# Mutating a nanobody against a NifU domain protein

The target is a NIF system FeS cluster assembly NifU N-terminal domain-containing protein from the PVC group, possibly just one domain of it.

Target sequence: MKVRIDEDLFGRMNEPTSSAVLKGICGDEMEFYLVIRDNVIEDIRYYTEGCEDTLACGYAVARMAKGRTVMDALAINPREIIDSQECLSEEGRHCAILAVSTLYRAIADHLLSP

Starting nanobody, numbered sequentially along the chain: QVQLVESGGGLVQAGGSLRLSCAASGSTSGIQIAGWYRQAPGKERELVAAIRLSDGSTYYADSVKGRFTISRDNAKNTVYLQMNSLKPEDTAVYYCAAVDFISFAKYWGQGTQVTVSS

The two are predicted to dock like this:
Amino acid sequence: MKVRIDEDLFGRMNEPTSSAVLKGICGDEMEFYLVIRDNVIEDIRYYTEGCEDTLACGYAVARMAKGRTVMDALAINPREIIDSQECLSEEGRHCAILAVSTLYRAIADHLLSP
Amino acid sequence: QVQLVESGGGLVQAGGSLRLSCAASGSTSGIQIAGWYRQAPGKERELVAAIRLSDGSTYYADSVKGRFTISRDNAKNTVYLQMNSLKPEDTAVYYCAAVDFISFAKYWGQGTQVTVSS
Repeated sequence: MKVRIDEDLFGRMNEPTSSAVLKGICGDEMEFYLVIRDNVIEDIRYYTEGCEDTLACGYAVARMAKGRTVMDALAINPREIIDSQECLSEEGRHCAILAVSTLYRAIADHLLSP
Repeated sequence: QVQLVESGGGLVQAGGSLRLSCAASGSTSGIQIAGWYRQAPGKERELVAAIRLSDGSTYYADSVKGRFTISRDNAKNTVYLQMNSLKPEDTAVYYCAAVDFISFAKYWGQGTQVTVSS
């Protein structure tokens, strides 16, 4: 069963506060783009040319992270993503790890910004 | 399993300084980000400062920038918060937090009270 994609969150972003790209073990890549203001993720976009599971995980992570502080977003974990996606395949659990890891990388790279 | 233990809180006059410590024990190899939150009575817990343990990059809330310094000693698994030029508005319970990027767990200390008198 396919998960619906919210196009308001899908896509690349010009001039994000921070971004990250990671490649998962299945070969899919996940991209996250964040606008962070006053320690809050005010806007977030995800992009992937990966499978349906990767698209669903990207959306779920983006939806959960939007509006959270950067440290509260670091409480999002793959279990929450897996539980939110009832149709996610067993192989698709790697997609949840990929999406959350990419978000974490984008947040960590923000902490490096002057 | 990671346990975080804060120390260094206390009572200090405005303009004074305190240094908080957060010692981590247990399986700490996956922890990449540590930080300090504070919570004043009747207020929500707020992020004060954070540090990336691999390279020492830091983040500070605007309310403490220029007055507080976060640092780490990776050999001791310890993170510090040096608090200078303290104001009564800094009065809160200060909590250490750490995020494990391998297990995705987030850990909290028990908190240490900081009280700044006028």

All structures and outcomes here are computed, and none has been confirmed by experiment.

## 1. Arginine 52 to glutamine

The first mutant changes the binder's arginine 52 to glutamine, in CDR2. The starting design is the template, and it has no reliable docked position from which to read contacts.

Predicted binding is weaker, so the template stays. The mutant is not reliably placed either, leaving no contacts to explain the cost of removing this positive charge.

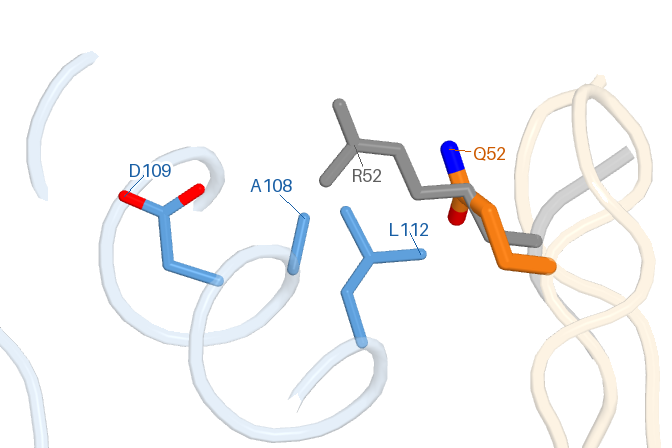
Arginine 52 to glutamine near target Ala108, Asp109 and Leu112, with the old side chain gray, the new one orange and target residues blue. Only one of the repeated predictions is pictured each time, with dashes for its possible hydrogen bonds; the text follows the consensus of the predictions, so the two can differ.

## 2. Arginine 52 to tyrosine, tyrosine 59 to phenylalanine

Two CDR2 mutations come together on the same undocked template: arginine 52 to tyrosine and tyrosine 59 to phenylalanine.

The calculation disfavors the pair, and both are dropped. One swaps a charge for a ring and the other removes a hydroxyl, but the placement remains uncertain and their effects cannot be separated.

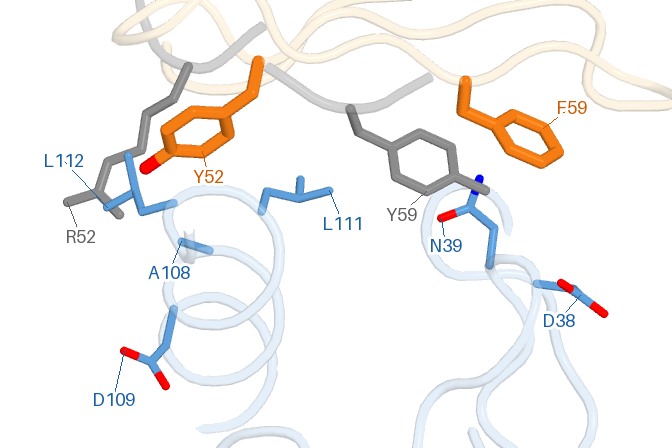
Arginine 52 to tyrosine and tyrosine 59 to phenylalanine, with target Asn39, Ala108, Asp109, Leu111 and Leu112.

## 3. Leucine 53 to isoleucine, serine 103 to asparagine

This mutant combines leucine 53 to isoleucine in CDR2 with serine 103 to asparagine in CDR3. Neither old residue has dependable contacts to report.

Predicted binding is improved, and the mutant becomes the template. The nanobody now docks in a defined way, although neither new side chain consistently touches the target. One or both may help shape the loops, but neither can be credited alone.

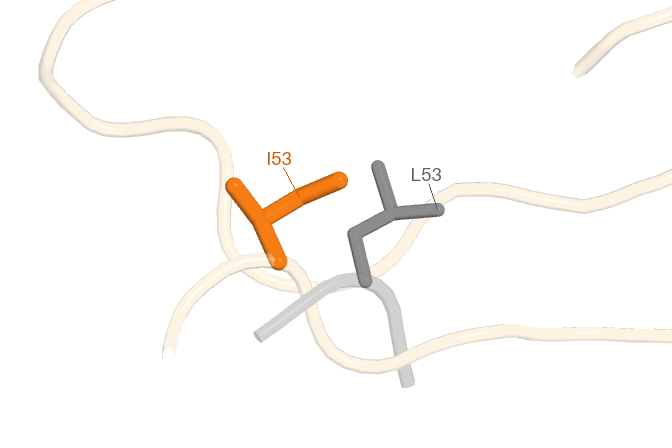
Leucine 53 to isoleucine, with no target residue near enough to draw.

## 4. Arginine 52 to tyrosine

Arginine 52 to tyrosine is now made alone. In the template, Arg52 forms a salt bridge with target Asp109, hydrogen-bonds to the backbone of Ala108 and rests against Ala108 and Leu112. It also lies near the like charge of target Arg105.

The mutation is predicted to weaken binding greatly and is discarded. The defined docking is lost. Neither tyrosine nor the earlier glutamine can form a salt bridge, which suggests that pairing with Asp109 outweighs any repulsion from Arg105.

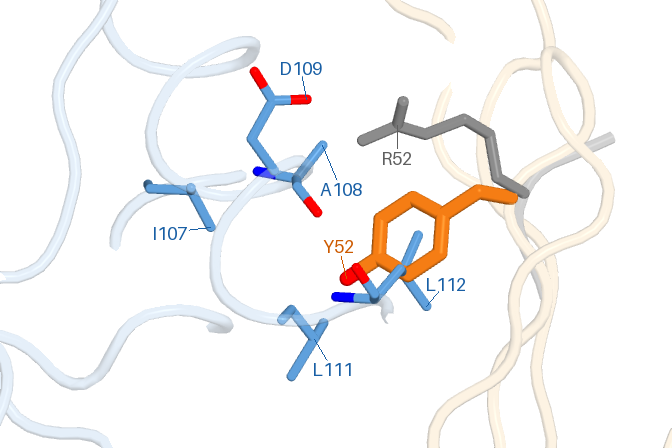
Arginine 52 to tyrosine, overlaid on the template's pose, with target Ala108, Asp109, Leu111 and Leu112.

## 5. Alanine 105 to glycine

In CDR3, the mutation alanine 105 to glycine removes a methyl group that makes no regular contact with the target.

Predicted binding is stronger, and Gly105 is carried forward. It makes no regular contact either, but its neighbor Phe104 now reaches target Ser101. Glycine's backbone freedom may let the loop settle more comfortably.

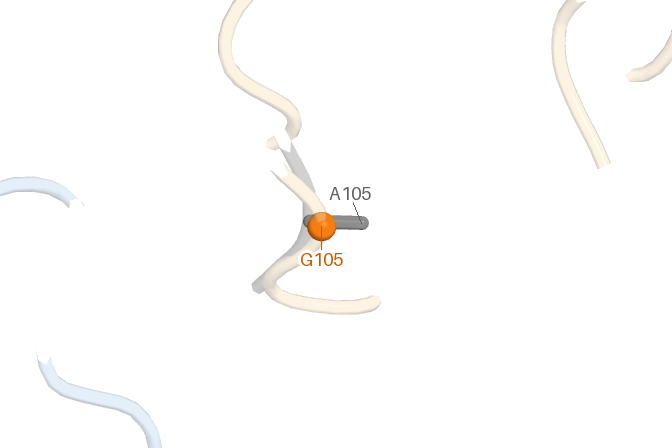
Alanine 105 to glycine, with no target residue in range.

## 6. Threonine 58 to serine, phenylalanine 101 to methionine

The mutations are threonine 58 to serine in CDR2 and phenylalanine 101 to methionine in CDR3. Thr58 only grazes target Leu111 and Leu112, while Phe101 lies against target Leu74, Tyr104 and Ala108.

Together they sharply reduce predicted binding, and the template is unchanged. The mutant has no reliable placement. Replacing a well-seated rigid ring with a flexible chain is the likelier cause, although neither mutation is tested alone.

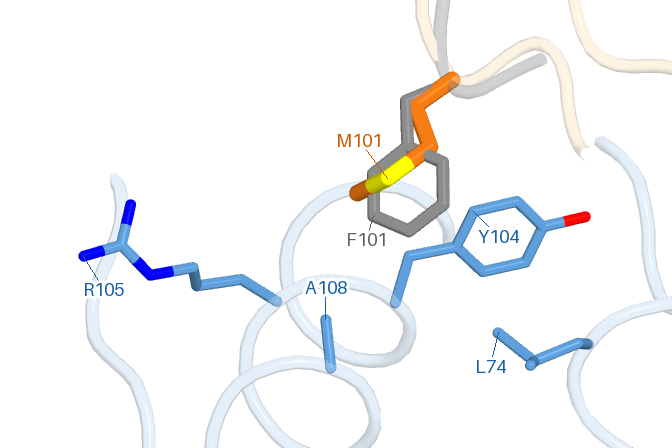
Phenylalanine 101 to methionine, with target Leu74, Tyr104, Arg105 and Ala108.

## 7. Aspartate 100 to glycine

Aspartate 100 to glycine removes a CDR3 side chain that just brushes target Tyr104.

The calculation strongly disfavors this mutant, which is set aside. Its docking becomes uncertain, a larger effect than so light a contact explains. Asp100 may hold CDR3 in shape, and glycine here could leave the loop too loose.

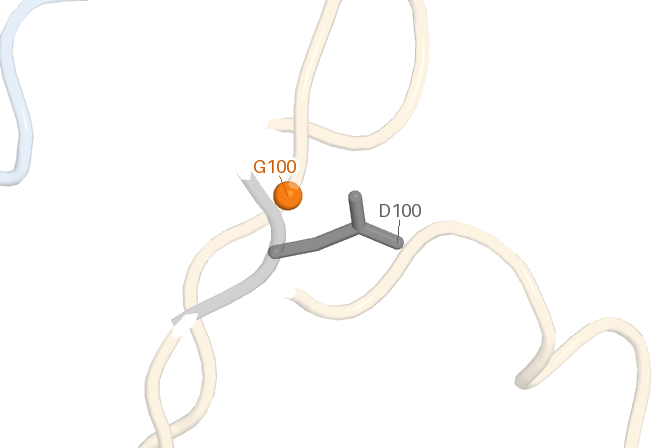
Aspartate 100 to glycine, with no target residue close enough to show.

## 8. Lysine 106 to tyrosine

The next CDR3 mutation is lysine 106 to tyrosine. The lysine donates a hydrogen bond to the backbone of target Met71.

This is predicted to strengthen binding, and Tyr106 joins the template. It keeps the hydrogen bond and adds close contact with target Met71, Leu74 and Ala75, while the binder's Phe104 loses touch with Ser101. A broad ring probably covers this nonpolar helical patch better than a slender, charged chain.

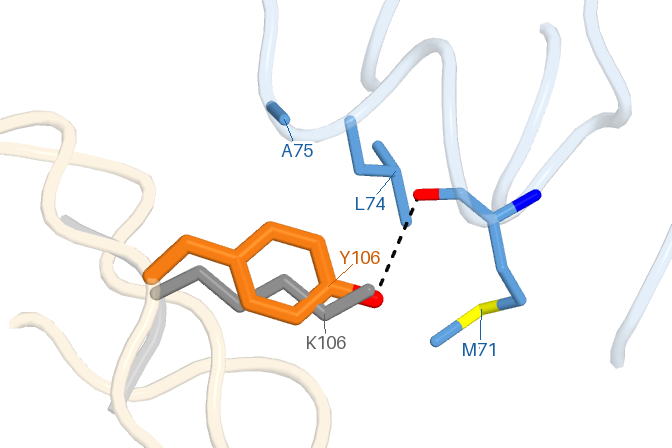
Lysine 106 to tyrosine, with target Met71, Leu74 and Ala75.

## 9. Serine 29 to aspartate, tyrosine 106 to phenylalanine

Serine 29 to aspartate in CDR1 is paired with tyrosine 106 to phenylalanine. Ser29 has no persistent target contact, whereas Tyr106 covers target Met71, Leu74 and Ala75 and hydrogen-bonds to the Met71 backbone.

Predicted binding is reduced, so neither is kept. Phe106 covers the same patch but lacks the hydrogen bond, and Asp29 stays clear of the target. The missing hydroxyl is a plausible cause, though the added charge could also contribute.

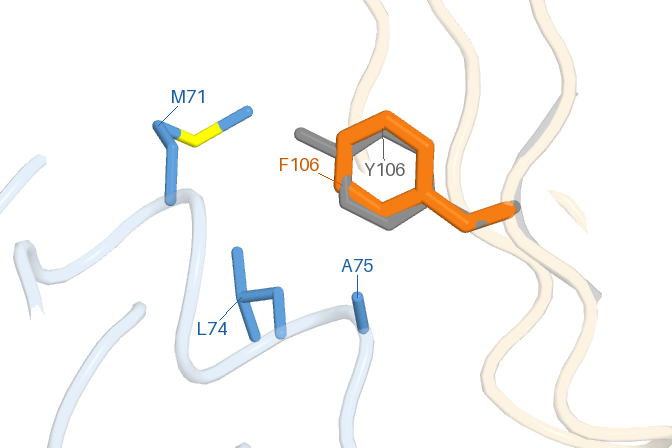
Tyrosine 106 to phenylalanine, with target Met71, Leu74 and Ala75.

## 10. Glutamine 32 to glutamate

Glutamine 32 to glutamate puts a negative charge in CDR1, at a position without sustained target contact.

The mutant is favored by the calculation and becomes the template. Glu32 has no sustained contact either, so direct interactions do not explain the gain. Longer-range electrostatics or a change in loop shape may be responsible.

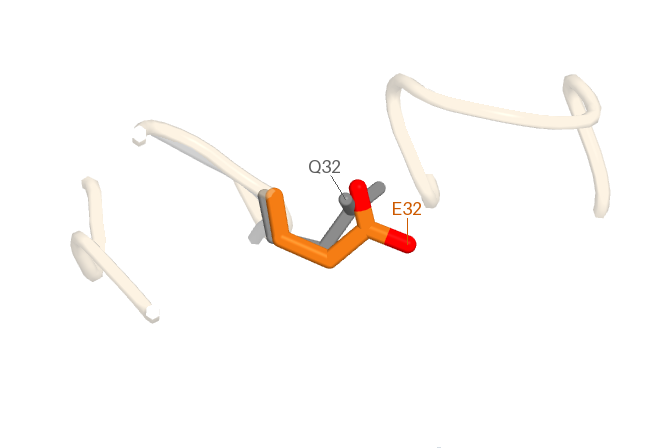
Glutamine 32 to glutamate, with no target residue near enough to appear.

## 11. Tyrosine 106 to proline

This mutant changes tyrosine 106 to proline. In the current template the tyrosine still lies on target Met71, Leu74 and Ala75, although its hydrogen bond is no longer evident.

Predicted binding is much weaker, and Tyr106 stays. Of that patch, proline reaches only Ala75, and a new contact between binder Val99 and target Tyr104 does not compensate. Lost coverage is the likely reason, perhaps worsened by proline's constrained backbone.

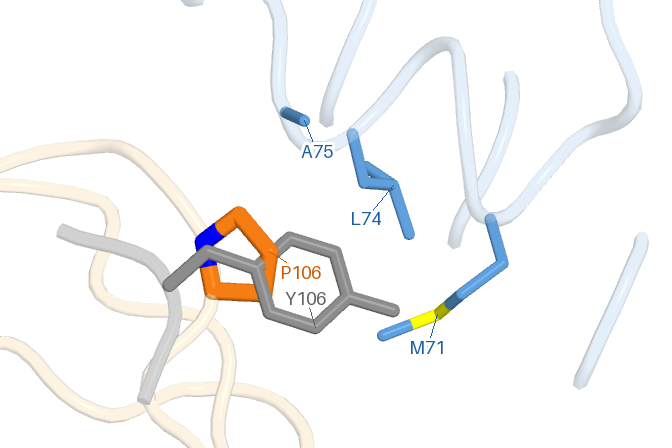
Tyrosine 106 to proline, with target Met71, Leu74 and Ala75.

## 12. Tyrosine 106 to aspartate

Tyrosine 106 to aspartate places a short, charged side chain where the ring meets target Met71, Leu74 and Ala75.

A large loss of binding is predicted, and the mutant is dropped. Asp106 makes only glancing contact with Ala75. Binder Phe104 gains a backbone hydrogen bond to target Asn77 and a contact with Ser101, but these apparently cannot offset an uncovered nonpolar patch with a carboxylate beside it.

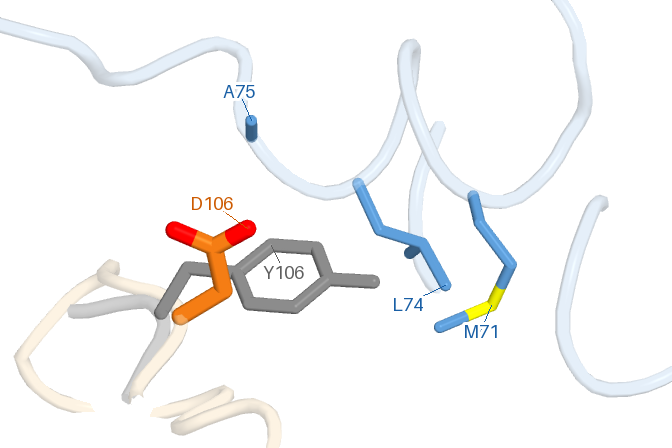
Tyrosine 106 to aspartate, with target Met71, Leu74 and Ala75.

## 13. Valine 99 to isoleucine

Valine 99 to isoleucine adds one carbon to a CDR3 residue that sits against target Leu74.

Predicted binding is essentially unchanged, and the template keeps valine. Ile99 meets the same Leu74 and finds no new partner. Either branched, nonpolar side chain seems adequate.

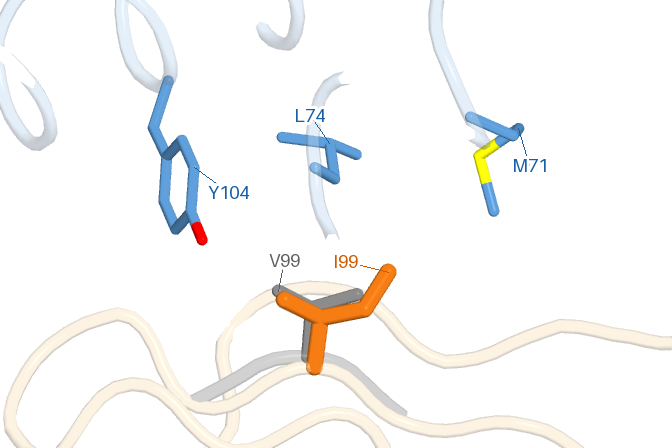
Valine 99 to isoleucine, with target Met71, Leu74 and Tyr104.

## 14. Tyrosine 59 to leucine

In CDR2, tyrosine 59 to leucine replaces a ring that leans on target Leu111.

The mutation is strongly disfavored by the calculation and is not retained. Leu59 still touches Leu111 and also reaches target Asn39, so lost partners do not explain the result. The tyrosine's flat face or hydroxyl may matter for seating this edge of the interface.

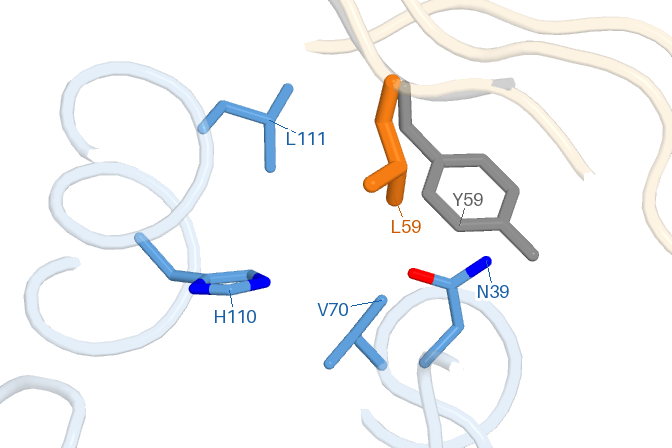
Tyrosine 59 to leucine, with the old binder overlaid on the new pose, near target Asn39, Val70, His110 and Leu111.

## 15. Phenylalanine 104 to threonine

The binder's phenylalanine 104 to threonine alters a CDR3 residue nestled among target Pro78, Ile97, Val100 and Tyr104.

Predicted binding falls steeply, so Phe104 remains. Threonine keeps the other partners but cannot reach Ile97, while binder Val99 picks up target Tyr104. A small, partly polar side chain probably leaves this hydrophobic pocket underfilled.

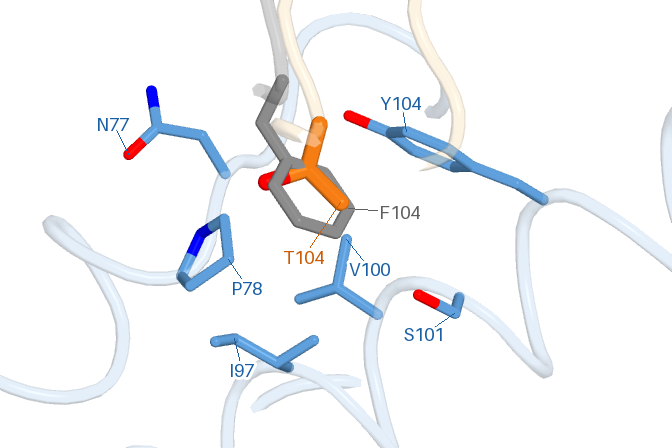
Phenylalanine 104 to threonine, with target Pro78, Ile97, Val100 and Tyr104.

## 16. Tyrosine 106 to leucine

Tyrosine 106 to leucine offers an aliphatic side chain in place of the ring on target Met71, Leu74 and Ala75.

The mutant is predicted to bind more weakly and is passed over. Leu106 retains only Ala75, and binder Val99 again meets target Tyr104. The loss is milder than with proline or aspartate, suggesting that nonpolar bulk helps but cannot replace the ring's reach.

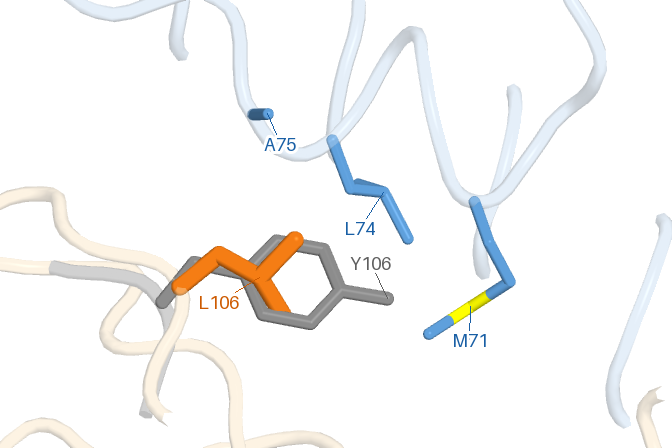
Tyrosine 106 to leucine, with target Met71, Leu74 and Ala75.

## 17. Alanine 50 to glycine

Alanine 50 to glycine trims a residue at the start of CDR2 that is in marginal contact with target Leu112.

The calculation predicts far weaker binding, and Ala50 stays. The nanobody no longer docks reliably, which that faint contact hardly explains. The methyl group may support neighboring side chains, or glycine may loosen the strand leading to Arg52.

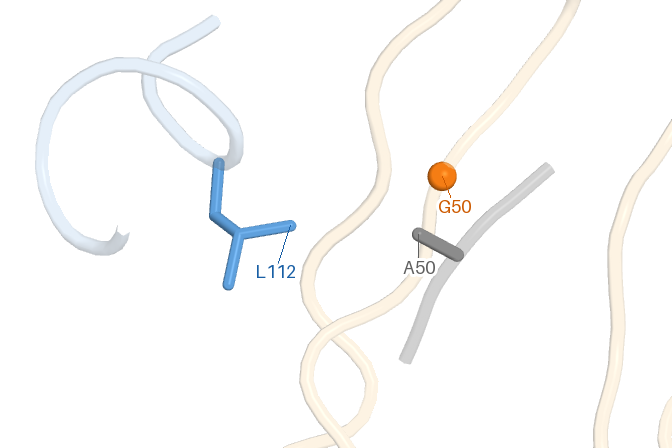
Alanine 50 to glycine, with target Leu112.

## 18. Threonine 58 to tyrosine, tyrosine 106 to isoleucine

Threonine 58 to tyrosine accompanies tyrosine 106 to isoleucine. Thr58 skims target Leu112, and Tyr106 spans target Met71, Leu74 and Ala75.

Predicted binding is reduced, and both mutations are discarded. Tyr58 forms a main-chain hydrogen bond with the backbone of target Ser113, and binder Val99 touches target Tyr104, but Ile106 holds only Ala75. The resemblance to the leucine mutant points toward position 106, without isolating it.

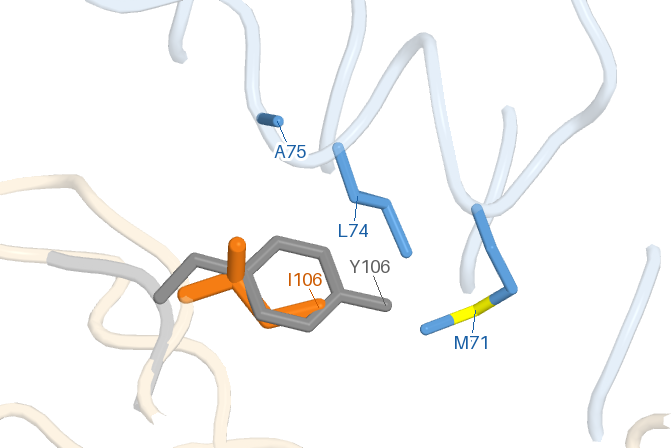
Tyrosine 106 to isoleucine, with target Met71, Leu74 and Ala75.

## 19. Valine 99 to serine

Valine 99 to serine puts a small polar residue at the binder's contact with target Leu74.

This is predicted to weaken binding substantially, and valine is kept. Ser99 still touches Leu74, so the difference probably lies in the quality of the contact. Valine and isoleucine both supply branched, nonpolar bulk that serine lacks.

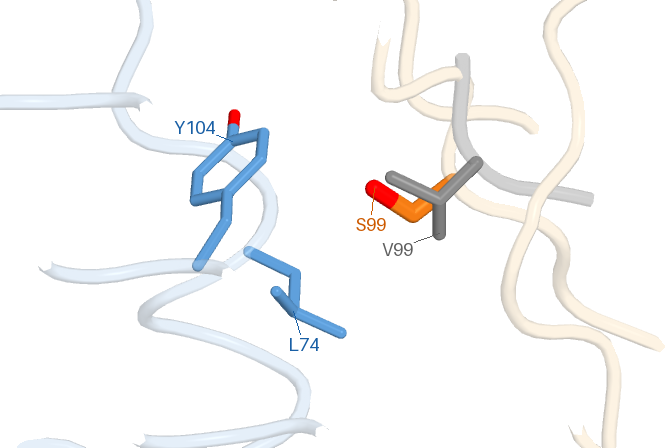
Valine 99 to serine, with target Leu74 and Tyr104.

## The final design and what the target favors

The best design is mutant 10, which carries Glu32, Ile53, Asn103, Gly105 and Tyr106. Its predicted binding is far stronger than that of the starting design, and its interface is modelled with confidence.

Final sequence: QVQLVESGGGLVQAGGSLRLSCAASGSTSGIEIAGWYRQAPGKERELVAAIRISDGSTYYADSVKGRFTISRDNAKNTVYLQMNSLKPEDTAVYYCAAVDFINFGYYWGQGTQVTVSS

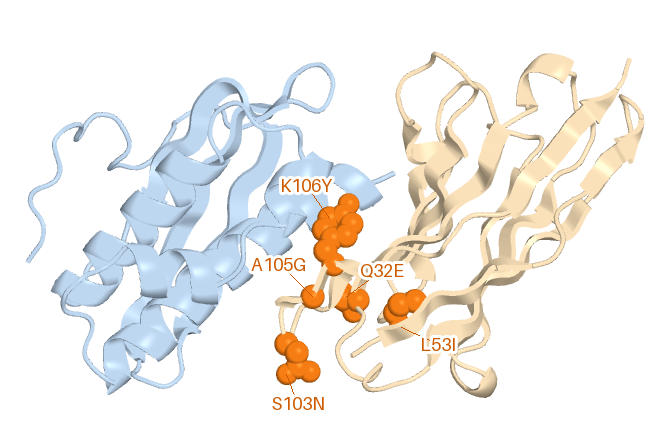
The final complex, with the target pale blue, the binder pale orange and side chains that differ from the start as orange spheres.

The predictions favor a binder that covers a largely nonpolar, helical surface with aromatic residues from CDR3. Phe104 fills the pocket formed by target Pro78, Ile97, Val100 and Tyr104, and Phe101 lies against target Tyr104 and Ala108. Tyr106 spans target Met71, Leu74 and Ala75 and fares best of the residues tried there. Position 99 needs a branched hydrophobic side chain, valine or isoleucine, against Leu74.

Around this core, the calculation favors arginine at binder position 52, paired with target Asp109, and tyrosine at 59, against Leu111. The binder's Ile33 meets target Ala108 and Leu112, Ser57 meets Leu112, and framework Tyr37 meets Met71, though none of these is tested by mutation. Positions with no direct contact also matter: Glu32, Gly105 and the Ile53 and Asn103 pair each improve predicted binding.

The predictions argue against removing the charge at 52, replacing the interface rings with smaller side chains, or putting short polar residues against the nonpolar patches. Glycine is favored at 105 but should be avoided at 50 and 100, where side chains that hardly meet the target appear to support the binder's shape.